# Designing a minibinder against the rice dioxygenase DAO

The target is the Fe2OG dioxygenase domain of the 2-oxoglutarate-dependent dioxygenase DAO from Oryza sativa subsp. japonica.

Target sequence: WPCQFRMNRYNYTQDSVGSPGVQVHTDSGFLTVLQEDECVGGLEVLDPAAGEFVPVDPLPGSFVVNVGDVGQAWSNGRLHNVKHRVQCVAAVPRVSIAMFLLAP

Starting minibinder: GKKKFETKFGEIEVSYDEDGNIVVEFDDDVDEENEEILRELFKRFSSPRKFLKLLGFSFKLVIKEIYEDENGNTVIDAEPQ

Modelled complex:
């Protein structure tokens, strides 16, 4: 099973506050397992029923699991590829580690 | 083996110690602030307690690319060995 790891450091400055660190998107693979920054928030997911972004607050020791485009197709649309983004909420660095499970 | 990366930050050399931990060396031209940022990131890749062991993955990661993205984020891409 092919997979990829990506670490991001969001190098936020005062000018970044209120701007995206990552614009809204879906992940392209099967699943993404994400370890967010333990303190700095900013990850938001789109609630498709409400049409609103909902914050995913930091929780130390936890992981976020996102279904990707391949995962939604594999499930015949029963699993939803979540739209999500990262907004800069403070002028401090934010770190995340993602593991992308791609398609076999 | 050792692998050299030509980055906007300068030349970075990556190797692995006998325990499989990532070891980084920075060329003298790499700015001290960027060196500190990259050392912090590489330390997180090497921490067994910080990585999820999904599907029986080891913590030996092969670094593929080190760059700054269009939003100014420092990014390290890696694959499992």
């Amino acid at each position: 099973w092919p997979c990829q790891f990506r670490m991001n450091r969001y190098n936020y400055t005062q000018d970044s506050v209120g701007s995206p660190g990552v614009q809204v998107h879906t992940d392209s693979g099967f699943l993404t397992v994400l370890q967010e920054d333990e303190c700095v928030g900013g990850l938001e997911v789109l609630d498709p029923a409400a049409g609103e972004f909902v914050p995913v607050d930091p929780l130390p020791g936890s992981f976020v699991v996102n279904v990707g485009d391949v995962g939604q197709a594999w499930s015949n649309g029963r699993l939803h590829n979540v739209k999500h983004r990262v907004q800069c909420v403070a002028a401090v660095p934010r770190v995340s580690i993602a593991m992308f499970l791609l398609a076999p | 083996g050792k692998k050299k990366f030509e980055t906007k930050f300068g030349e970075i050399e990556v190797s692995y110690d006998e325990d499989g931990n990532i070891v980084v060396e920075f060329d003298d031209d790499v700015d001290e602030e960027n060196e500190e940022i990259l050392r912090e990131l590489f330390k997180r890749f090497s921490s067994p307690r910080k990585f999820l062991k999904l599907l029986g993955f080891s913590f030996k990661l092969v670094i593929k690319e080190i760059y700054e993205d269009e939003n100014g984020n420092t990014v390290i891409d890696a694959e499992p060995q």

All structures and binding outcomes here are computed predictions, not measurements.

## 1. E40->P

The E40->P variant shows essentially unchanged predicted binding. In the binder's helix, E40 forms a salt bridge with target R9, whereas proline makes no lasting contact. The bridge may be dispensable, or offset by new hydrogen bonds from binder R44 to the target backbone. The starting design remains the incumbent, meaning the best so far.

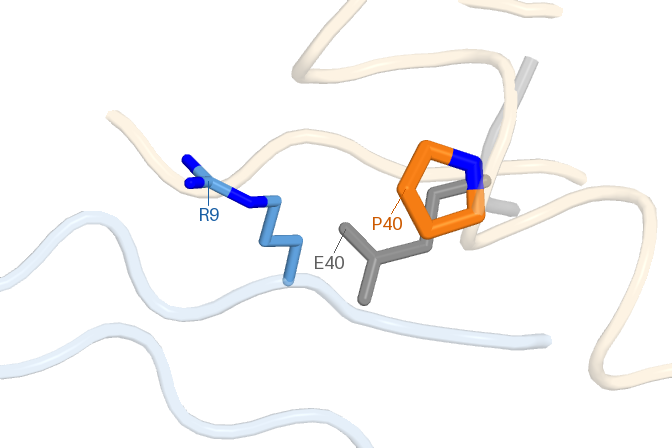
E40->P near target R9, with the old side chain gray, the new one orange and target residues blue. These views use one predicted model apiece and draw its polar contacts as dashes; the text follows the consensus of the predictions, so the two can differ.

## 2. I76->K

The predicted binding outlook for I76->K is strongly negative. I76 lies in the binder strand that pairs with the target, making a backbone hydrogen bond to target M7. With lysine, the binder cannot be placed reliably. Plausibly, this pairing prefers a hydrophobic, strand-favoring side chain to a flexible, charged one.

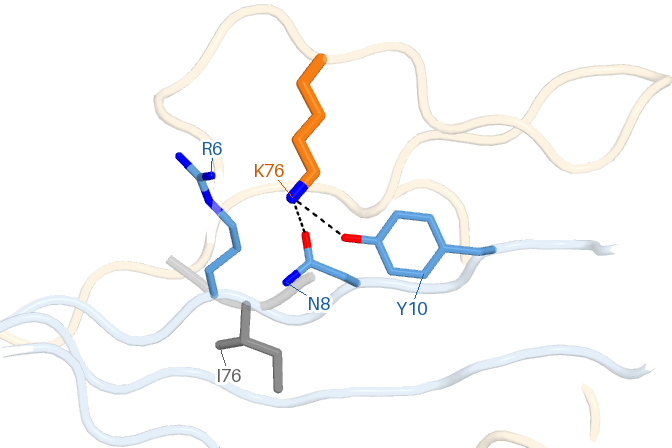
I76->K near target R6, N8 and Y10, with the old binder overlaid on the new pose.

## 3. R44->K and A78->G

Per the model, R44->K with A78->G probably lowers affinity. In the helix, K44 keeps arginine's contact with target V95 but trades target M7 for a salt bridge to D37. In the pairing strand, G78 retains the backbone bond to target F5, although binder P80 loses touch with that residue. Glycine may loosen the strand, but either mutation could be responsible.

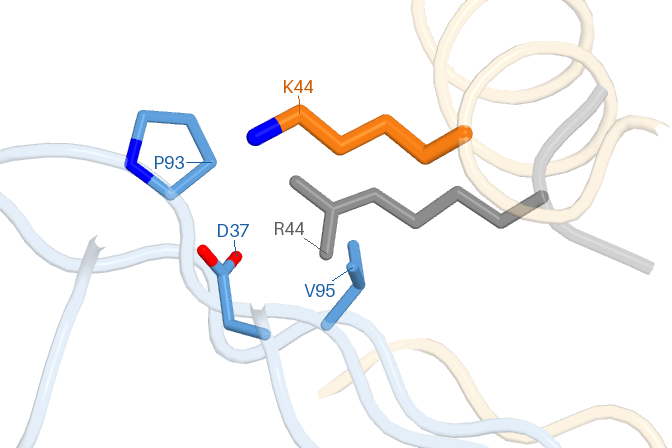
R44->K near target D37, P93 and V95, with the old binder overlaid on the new pose.

## 4. R44->V

Built from the incumbent, the R44->V variant is predicted to be the weaker binder. Arginine lies against target M7 and V95, while the valine variant has no dependable docking. Valine's short reach and poor fit to helices could both contribute.

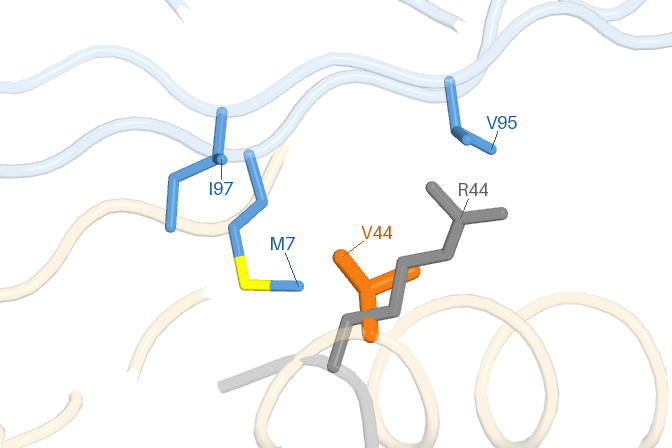
R44->V with target M7, V95 and I97.

## 5. L54->V and N73->Y

The variant with L54->V and N73->Y shows reduced predicted binding. Helix residue L54 has no persistent target contact, while strand residue N73 touches target Y10 and hydrogen-bonds to the backbone of G21. The new complex is too uncertain to distinguish a disturbed helix from a crowded strand.

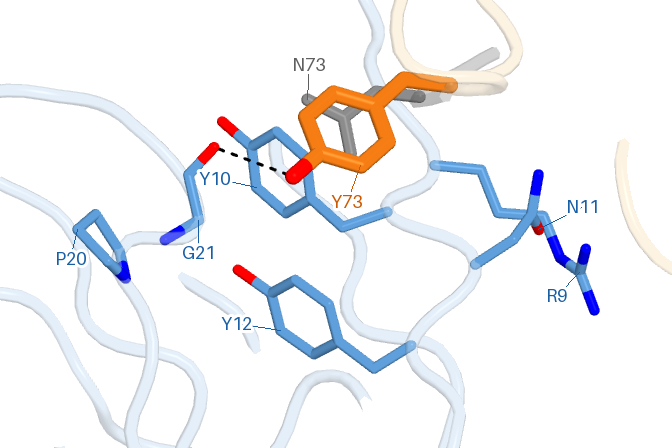
N73->Y with target R9, Y10, N11, Y12, P20 and G21.

## 6. N73->I

For N73->I, the computed binding outlook is likely neutral. Isoleucine keeps target Y10 and adds N8, but binder positions 71 and 73 both lose their hydrogen bonds to target G21. Extra packing may balance the lost polar contacts. The incumbent stays.

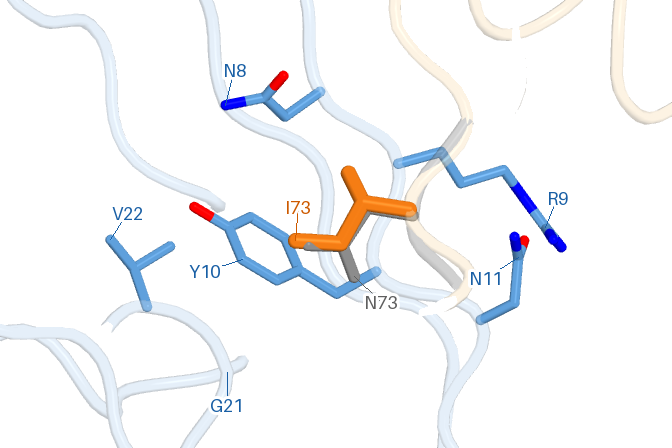
N73->I with target N8, Y10, G21 and their neighbors.

## 7. N73->W and D77->R

According to the model, N73->W with D77->R probably reduces affinity. These strand positions originally meet target Y10 and G21, and target R6, respectively; their new contacts are uncertain. Arginine replaces a salt-bridge partner of R6 with a like charge, so repulsion is plausible, though tryptophan's bulk could also matter.

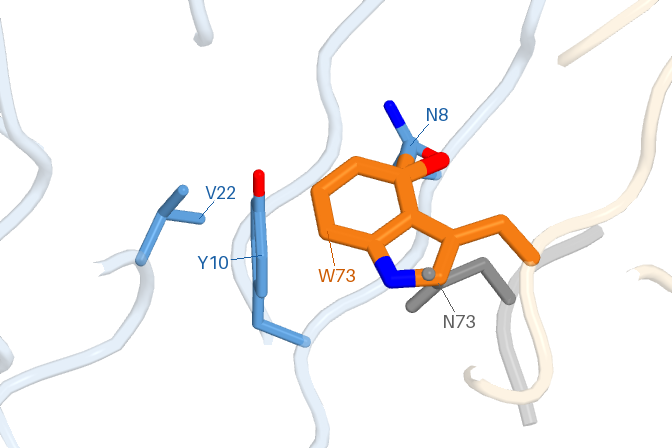
N73->W near target N8, Y10 and V22, with the old binder overlaid on the new pose.

## 8. L41->Y and P80->V

Adding L41->Y and P80->V to the incumbent gives a weaker predicted binder. L41 in the helix rests against target M7 and R9, and P80 at the strand's end against target C3 and F5. No trustworthy arrangement emerges for the variant. Tyrosine may be too large here, but its effect is not isolated.

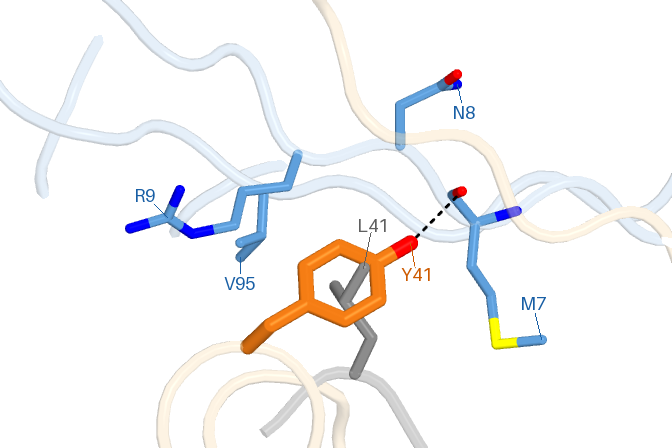
L41->Y with target M7, N8, R9 and V95.

## 9. L52->A

The L52->A variant shows about the same modelled binding. Helix residue L52 has no stable target contact, whereas alanine meets target F5 as nearby contacts rearrange. Leucine apparently contributes little to this interface. The starting design is still the incumbent.

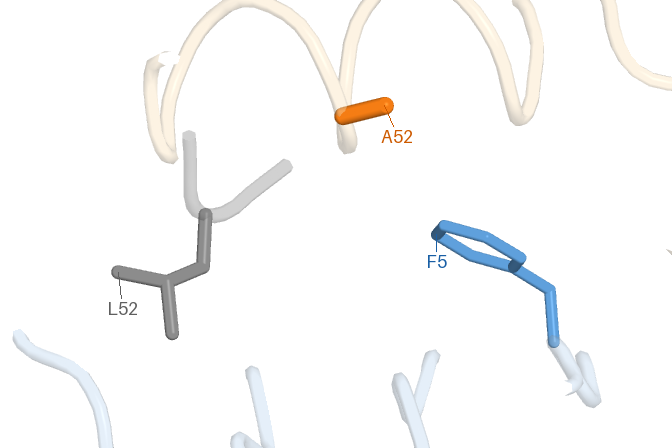
L52->A near target F5, with the old binder overlaid on the new pose.

## 10. R44->A and D77->W

The predicted binding outlook for R44->A with D77->W is likely negative. The pair removes the helix side chain touching target M7 and V95 and the strand charge paired with target R6. Either loss could matter, and the variant's placement is too doubtful to say more.

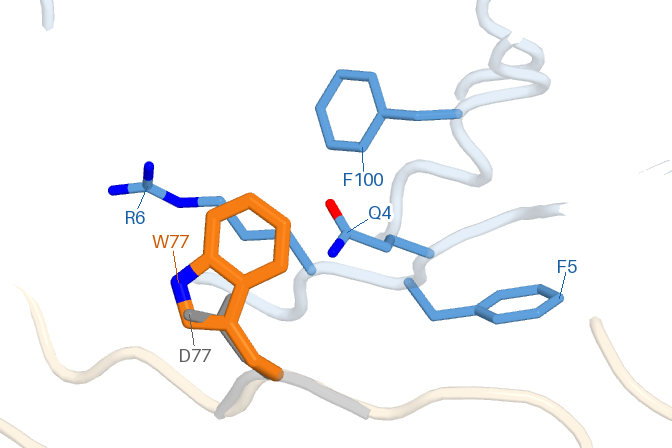
D77->W with target Q4, F5, R6 and F100.

## 11. L52->F

Per the model, L52->F probably boosts affinity. Where leucine makes no lasting contact, phenylalanine reaches target F5 and M99, while binder F57 gives up M99. The larger ring seems to cover hydrophobic surface that neither leucine nor alanine spans. This variant becomes the incumbent.

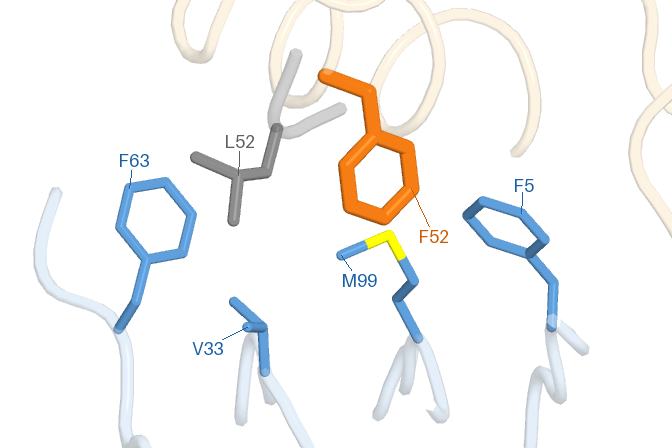
L52->F with target F5, V33, F63 and M99.

## 12. E35->K

Built on that incumbent, the E35->K variant is predicted to be a far stronger binder. Neither side chain at this helix position steadily touches the target, although binder F9 now meets target R9. The charge reversal might act through the binder's fold or longer-range electrostatics, but the contacts do not explain so large a gain. K35 is carried forward with F52.

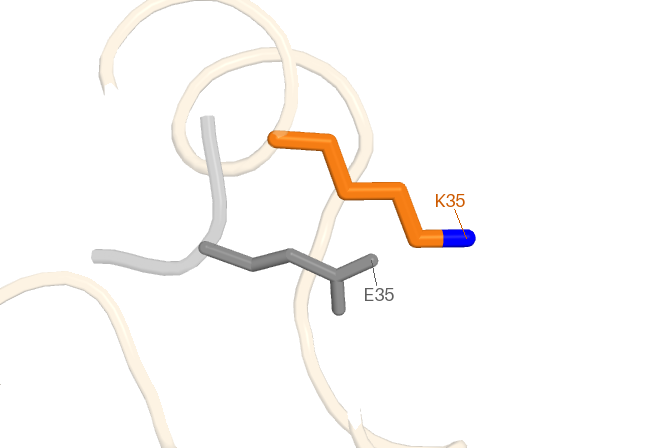
E35->K, with no target residue close enough to draw.

## 13. I37->F

The I37->F variant shows greatly reduced predicted binding. Both side chains reach from the helix to target R9, but with phenylalanine, binder F9 loses R9 and binder R44 loses target M7. The ring may disrupt neighboring packing, though these changes hardly account for the size of the drop.

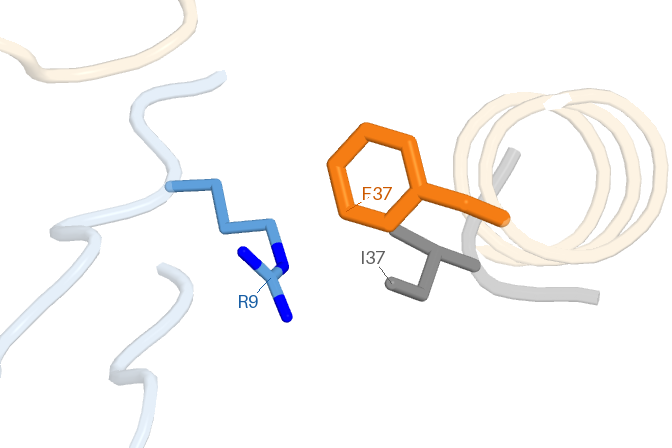
I37->F with target R9.

## 14. L41->I

For L41->I, the modelled binding outlook is likely negative. Isoleucine keeps target M7 but exchanges R9 for V95 and I97 as the binder shifts. Binder E40 gains a salt bridge to target R9, yet binder R44 and F45 both leave target M7. Branching nearer the backbone may seat the helix less well in this sequence context. The incumbent stays.

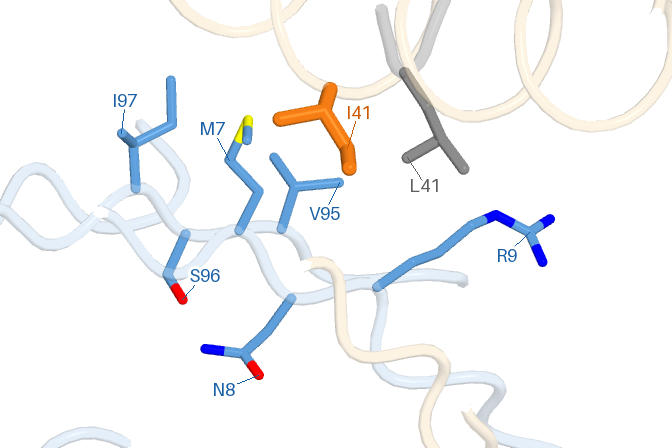
L41->I with target M7, N8, R9, V95, S96 and I97.

## 15. F52->L

The model indicates that the reversion F52->L probably lowers affinity sharply. In the incumbent, F52 contacts target M99; leucine meets target F5 instead, and binder N71 loses its hydrogen bond to target G21. This supports the inference that reaching M99 makes the ring valuable. F52 is kept.

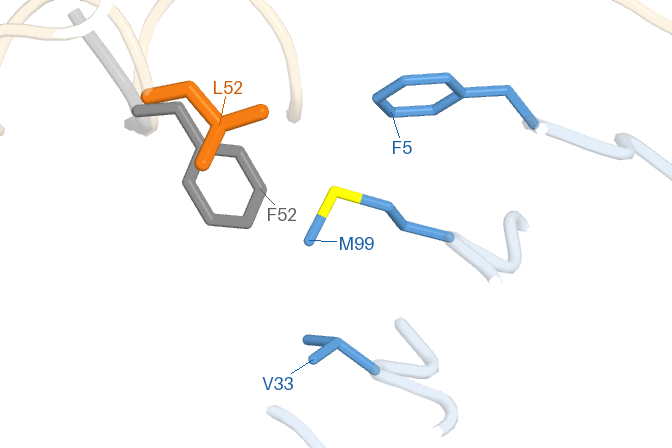
F52->L with target F5, V33 and M99.

## 16. L41->I and P48->F

Made from the incumbent, the variant with L41->I and P48->F is expected to be the stronger binder. I41 now holds target M7 and R9, as leucine does. Further along the helix, proline touches target F5 and I97, while phenylalanine extends this to Q35, F63 and M99.

Because L41->I alone fares worse on the same incumbent, the gain points to F48, which plausibly fills a largely hydrophobic patch. Whether isoleucine helps alongside it is untested. Both mutations enter the incumbent.

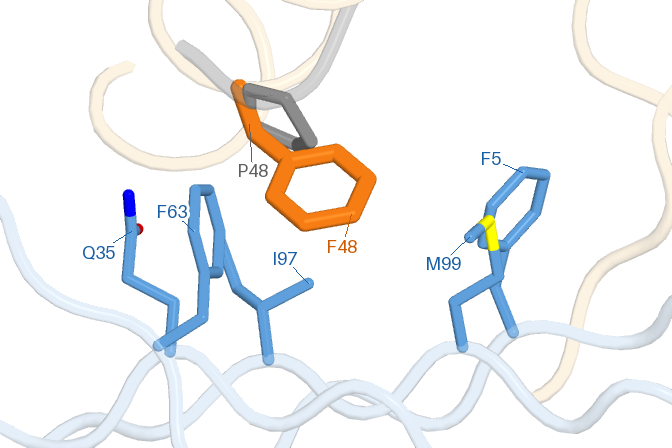
P48->F with target F5, Q35, F63, I97 and M99.

## 17. F45->M

The F45->M variant shows reduced computed binding. F45 in the helix spans target F5, M7 and I97, whereas methionine retains only M7. Binder E40 also loses its salt bridge to target R9. A broad, rigid ring seems to suit this surface better than a flexible chain, and F45 stays.

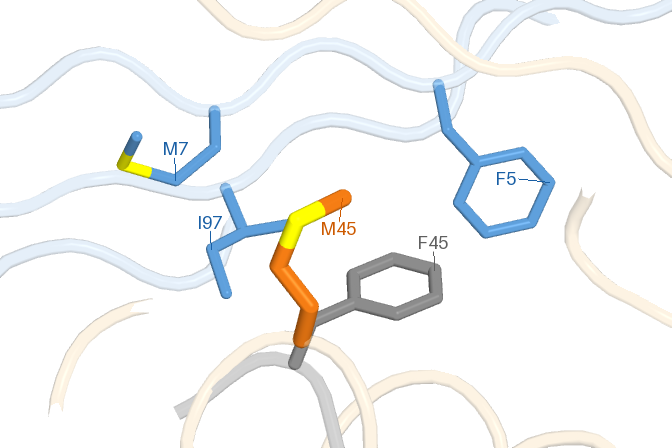
F45->M with target F5, M7 and I97.

## The resulting design

The best design carries E35->K, L41->I, P48->F and L52->F. It is predicted to bind far better than the start, with a confidently modelled interface.

Final sequence: GKKKFETKFGEIEVSYDEDGNIVVEFDDDVDEENKEILREIFKRFSSFRKFFKLLGFSFKLVIKEIYEDENGNTVIDAEPQ

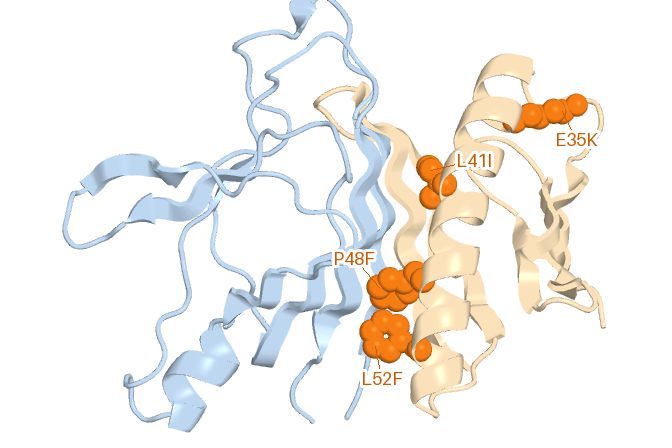
The final complex, with the target pale blue, the binder pale orange and side chains that differ from the start as orange spheres.

## What this target wants

The predictions favor a binder strand whose T74, I76 and A78 pair with the backbone of target R9, M7 and F5. They support keeping binder position 76 hydrophobic and, less certainly, position 77 acidic opposite target R6. Binder position 73 accepts asparagine or isoleucine.

On the binder helix, they favor phenylalanines at 45, 48 and 52, which together cover target F5, M7, F63, I97 and M99. Near target R9, they prefer aliphatic side chains at binder positions 37 and 41, with I41 succeeding only alongside F48. They also favor binder R44 against target V95, and binder K35 for reasons that remain unclear.

The predictions argue against lysine at binder position 76, phenylalanine at 37, valine at 44, and replacing the rings at 45 or 52. Added aromatic bulk appears useful specifically where it faces the target's hydrophobic patch.